Biochemist: The target is the Cys-tRNA(Pro)/Cys-tRNA(Cys) deacylase from Bacillota: MAKKFKTNALRMLDKAKIAYSIKEYEYDEDHLDGRHVASQVDMVPEAIFKTLVLHDNHNEYLVCCVPVLEEIDLKKLAKLAGRKNVEMIHQKDLLPVTGYMRGGCSPVGMKKQFPTYMDESILKVDEVAFSAGKRGFQMIVKAQDILTYLNVETGDIIRK

The starting minibinder is: NPPENPNEELVKLYDEMQEVKKREPREVLVRAVRKGFIERFGLKYPGSEEEFEEFAKEFLEALQ

A model of the two together, with the target as the first chain:
């Protein structure tokens, strides 16, 4: 019997009739970062995005996706999102805020929808990889499908 | 039958297990987490039984 798994991210893509493929990668608890993921997935690093969860100065949450090897520029994100300032949530808060666990945070299928922003470089790729919602799995989707599905606002939000 | 929003259910379980963690020794917490997973998801979320065991282990880590 073929192995099949369905995180909430994948269930929601199925419901929306958005095509995707899955890439499995090896990990351990000390190697959950984006450099490790990029070394295992057969895609250019510019097409592999990591998902970050932040809160503003009013403790309102927002989601940001940037290329896996880049660093988010918090001031640029705050400006794009119209917030006074933003900062990363603590890792211990990831599960209660999103329902995802460390190393498995997808922009799709969180416990509730948060305002979502992505670096404008996503407009230059046809397909993009995100976490599929569980450690060890990436989902590959058409960039335009995910931008439309999540009502993403794009902008220049990475550090040079 | 799997729940409508698994992530919402995981958050509910997290809140419940934080209360168990305050009152009970760890071996009771471990059993409660596993029982809570099975009641909400059976042994098939997010897929195989192997993936279930990994997921439950990750959940216990997040409670620490």

Every structure and outcome here is a computational prediction, not an assay result.

Is the binder worse after changing Y to F at position 14?

Structural biologist: Yes, it is predicted to bind far worse. In the binder's first helix, either ring lies against the target's L95 and P96. Farther away, binder P46 loses its backbone hydrogen bond to target K6. The local contacts don't explain why a hydroxyl matters so much.

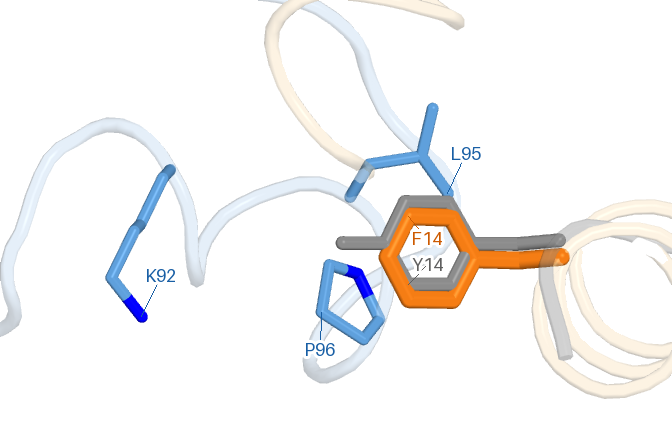
Y to F at position 14, with the old side chain gray, the new one orange, and target K92, L95 and P96 blue. Here and below, any dashes link polar atoms that lie close in one sampled model; a bond that most other predictions lack is treated as absent in the text.

Biochemist: Any binding penalty from P to W at position 3?

Structural biologist: Yes, a large predicted penalty. This loop proline's backbone hydrogen-bonds to target R11, and the mutant has no reliable placement. Proline's rigidity may hold that backbone in position.

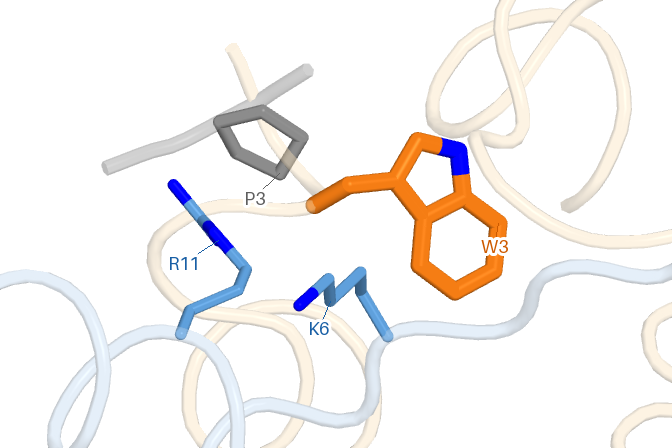
P to W at position 3, overlaid on the earlier pose, near target K6 and R11.

Biochemist: Is G to D at position 47 worth it?

Structural biologist: Probably not; predicted binding falls sharply. The loop glycine only grazes target K4 and F5, yet aspartate leaves the pose uncertain. The loop may need a backbone shape that glycine adopts most easily.

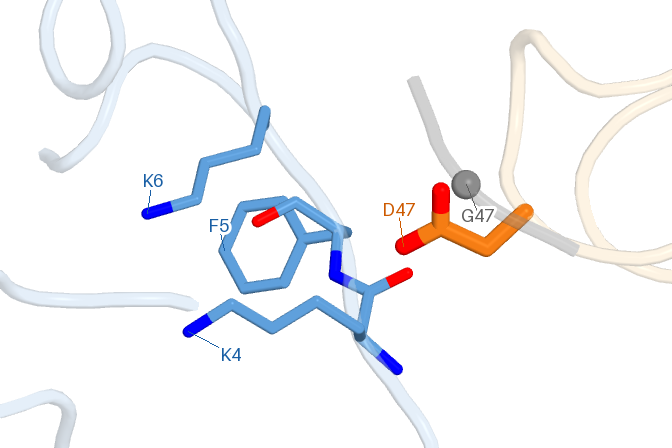
G to D at position 47, overlaid on the earlier pose, near target K4, F5 and K6.

Biochemist: Does binding get worse or better with D to F at position 15?

Structural biologist: Better, the predictions say. The aspartate, in the first helix, has no consistent target contact, whereas phenylalanine reaches target P96. Aromatic rings sit well against proline, so this probably extends the nonpolar interface. The edit is kept.

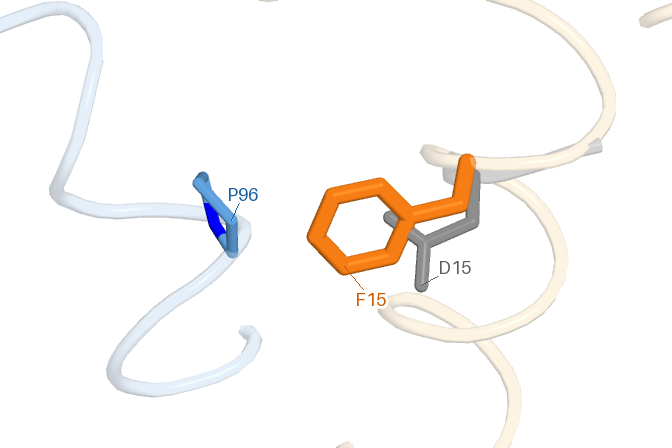
D to F at position 15, beside target P96.

Biochemist: Would a mutant with P to F at position 6 lose grip?

Structural biologist: Yes, its modelled grip loosens against the best design so far. Early in the first helix, proline rests against target N8 and R11. Phenylalanine meets target F5 instead, and binder N5 loses its hydrogen bonds to target N8 and the K111 backbone. The larger ring seems to displace its neighbor.

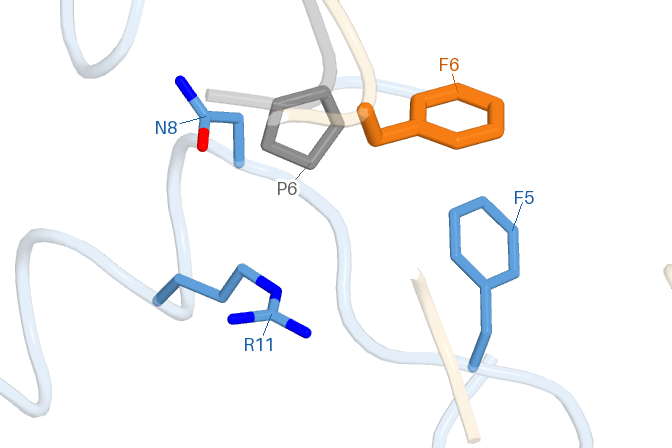
P to F at position 6, with target F5, N8 and R11.

Biochemist: Is the binder worse after P to L at position 46?

Structural biologist: Yes, far worse in the predictions. This loop proline nestles against target F5, T7 and K134 and makes a backbone hydrogen bond with target K6. Leucine yields no dependable pose, suggesting that shape and stiffness matter beyond hydrophobicity.

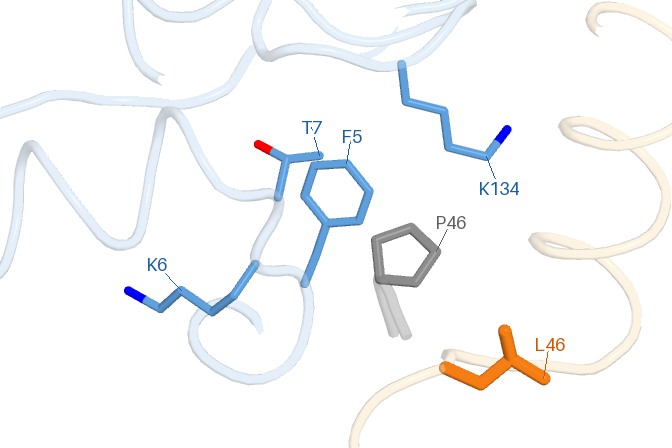
P to L at position 46, overlaid on the earlier pose, with target F5, K6, T7 and K134.

Biochemist: Any penalty from P to I at position 2?

Structural biologist: None; a bonus is predicted. In the opening loop, proline hardly reaches target R11, while isoleucine settles against it, plausibly along the arginine's nonpolar stem. Binder E58 also gains a salt bridge to target R135. This edit joins F15 in the best design so far.

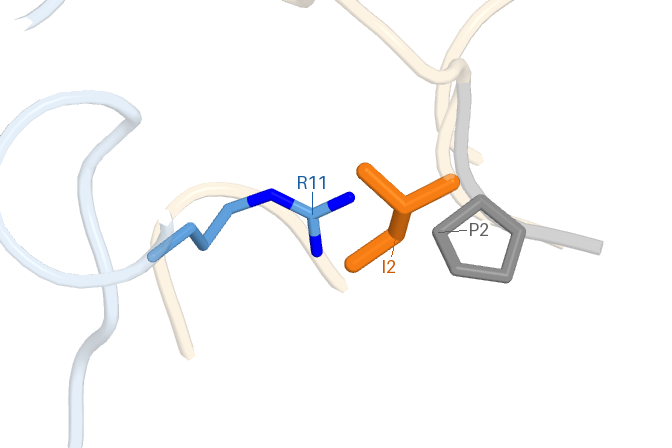
P to I at position 2, beside target R11.

Biochemist: What about N to K at position 7? Worth it?

Structural biologist: Probably not; a steep drop in binding is expected. From the first helix, asparagine hydrogen-bonds to the backbone of target T98, G99 and G109, and touches target Y100 and K111. With lysine, no trustworthy pose emerges. A long, charged chain probably cannot replace that compact amide.

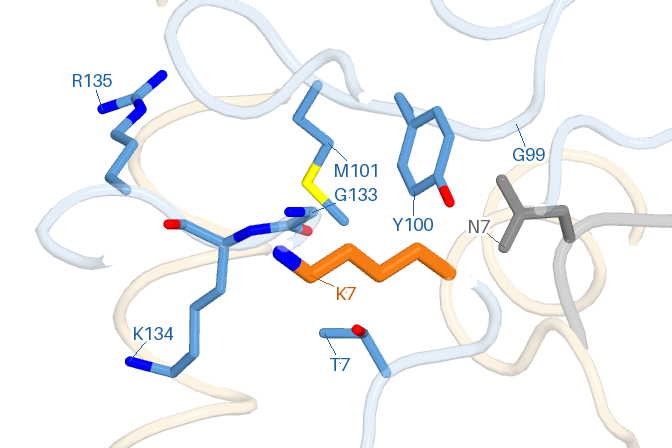
N to K at position 7, overlaid on the earlier pose, with target residues including G99, Y100 and M101.

Biochemist: Worse or better with E to T at position 61?

Structural biologist: Worse, by prediction. This glutamate in the third helix forms a salt bridge with target R135, though it also lies near the like-charged target E29. Threonine makes no lasting contact, so the attraction seems to outweigh the repulsion.

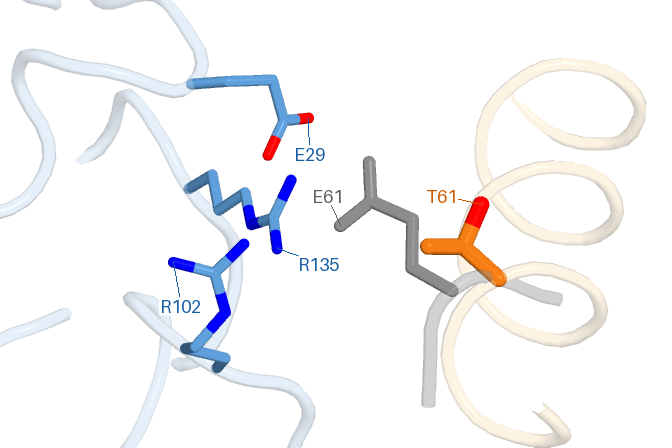
E to T at position 61, with target E29, R102 and R135.

Biochemist: Would G to E at position 47 cost any grip?

Structural biologist: Yes, much of its predicted grip. As with aspartate, glycine's light touch on target K4 and F5 gives way to an uncertain pose. The loop may need glycine, though with only acidic replacements tried, charge could also be responsible.

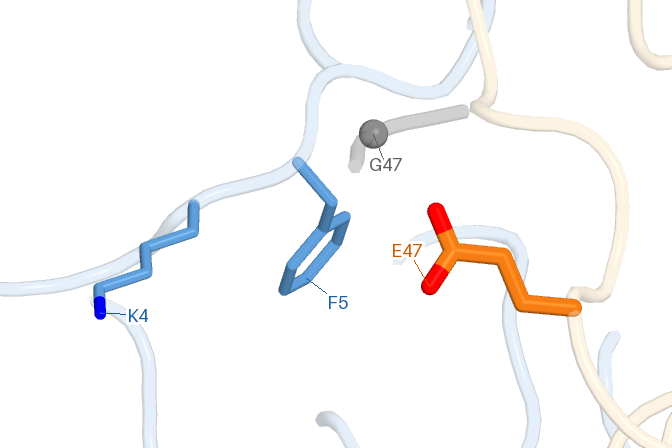
G to E at position 47, overlaid on the earlier pose, near target K4 and F5.

Biochemist: Is the binder worse after Y to F at position 45?

Structural biologist: Yes, it is computed to bind worse. Either ring at this loop position contacts target T7, but only tyrosine hydrogen-bonds to the backbone of target N8. Losing that bond is the likely cost.

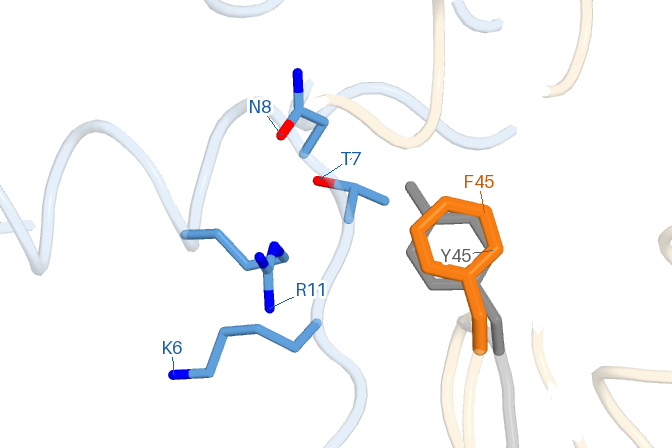
Y to F at position 45, with target K6, T7, N8 and R11.

Biochemist: Any penalty from E to Y at position 61?

Structural biologist: Yes, a heavy one in the model. Tyrosine trades the salt bridge with target R135 for contacts with target Q91, K92 and R102. Binder E54 picks up R135, but binder I2 and Y45 lose their contacts with target R11, T7 and N8. The new contacts may shift the whole binder.

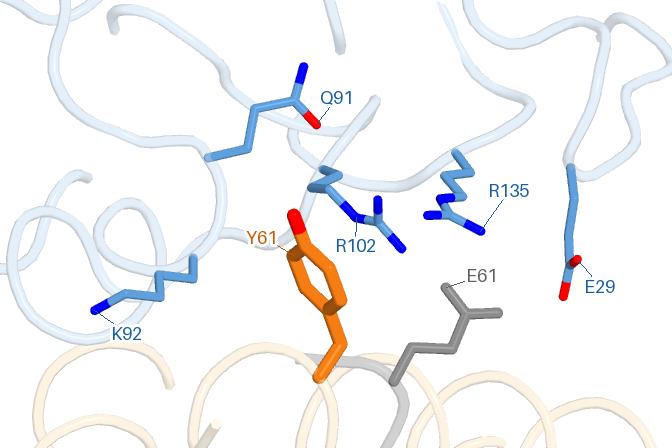
E to Y at position 61, with target E29, Q91, K92, R102 and R135.

Biochemist: Is E to K at position 58 worth making?

Structural biologist: Probably not; predicted binding drops steeply. From the third helix, glutamate lies against target M101 and pairs with target R135. The mutant cannot be placed with confidence, plausibly because lysine turns attraction into repulsion.

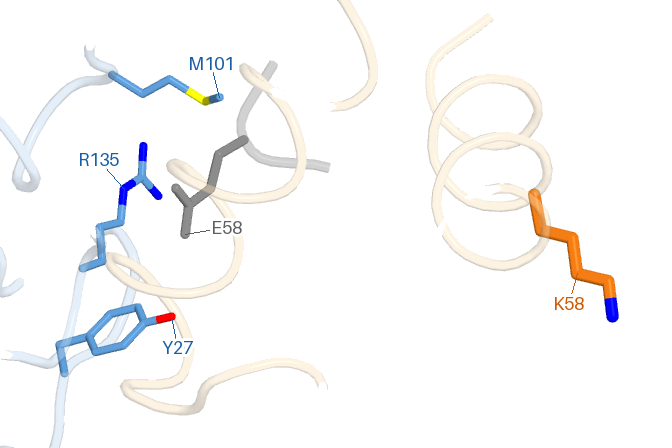
E to K at position 58, overlaid on the earlier pose, with target Y27, M101 and R135.

Biochemist: Worse or better with L to G at position 10?

Structural biologist: Much worse, as modelled. Leucine only brushes target L95 and G99, yet glycine leaves no convincing pose. Such slight contact doesn't explain the loss; glycine may destabilize the first helix or hollow out the binder's core.

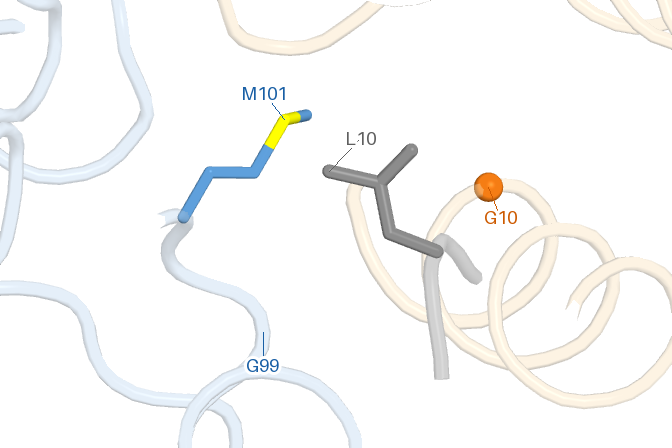
L to G at position 10, overlaid on the earlier pose, near target G99 and M101.

Biochemist: Would P to E at position 3 loosen the grip?

Structural biologist: Yes, a looser grip is predicted. Glutamate scarcely meets target R11, despite their opposite charges. The backbone hydrogen bond to R11 passes to binder E4, and binder I2 and Y45 lose target contacts. Together with the tryptophan mutant, this suggests that proline organizes the loop.

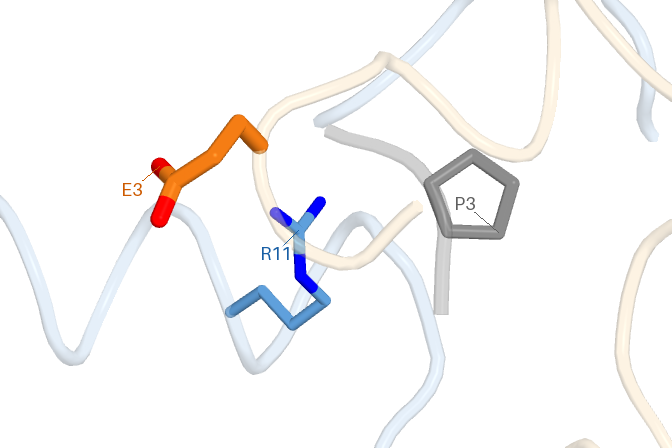
P to E at position 3, with the old binder overlaid on the new pose, beside target R11.

Biochemist: Is the binder worse after V to A at position 11?

Structural biologist: No, it is predicted to bind about the same. Like valine, alanine reaches from the first helix to target P96 and K111, so a smaller nonpolar group seems sufficient. Some contacts shift elsewhere, with no net benefit, and valine stays.

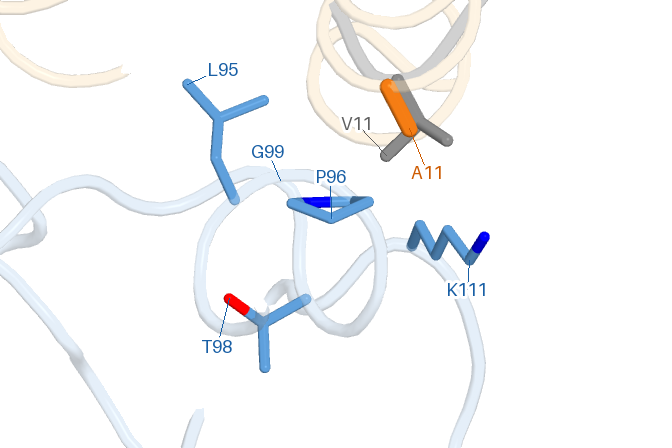
V to A at position 11, with target residues including P96 and K111.

Biochemist: Which design is best overall?

Structural biologist: The one with D to F at position 15 and P to I at position 2. It is predicted to bind far better than the start, with a confidently modelled interface: NIPENPNEELVKLYFEMQEVKKREPREVLVRAVRKGFIERFGLKYPGSEEEFEEFAKEFLEALQ

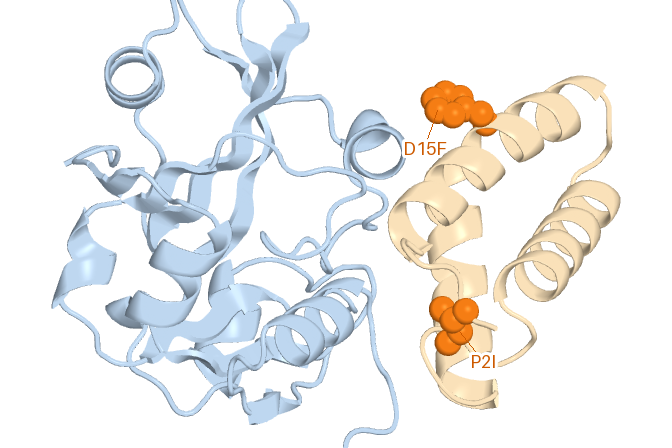
The final complex, with the target pale blue, the binder pale orange, and the changed side chains at positions 2 and 15 as orange spheres.

Biochemist: So what does this target want from a binder?

Structural biologist: The predictions favor nonpolar cover for the target's L95, P96 and M101, supplied by binder Y14, F15, F55, F59 and A62, with valine or alanine at position 11. They also favor isoleucine at position 2 against target R11. The untested contacts at 55, 59 and 62 are supported by the structure alone.

The favored polar anchors are binder N7 and Y45, which hydrogen-bond to the target's backbone, and binder E58 and E61, which pair with target R135. The binder's P3, P6, L10, P46 and G47 appear to maintain the shape that presents these contacts.

The predictions argue against replacing those prolines with larger residues, putting acids at 47 or glycine at 10, removing either tyrosine hydroxyl at 14 or 45, and giving up the amide at 7 or the negative charges at 58 and 61. Both predicted gains come from placing a hydrophobic side chain where the original makes little or no target contact.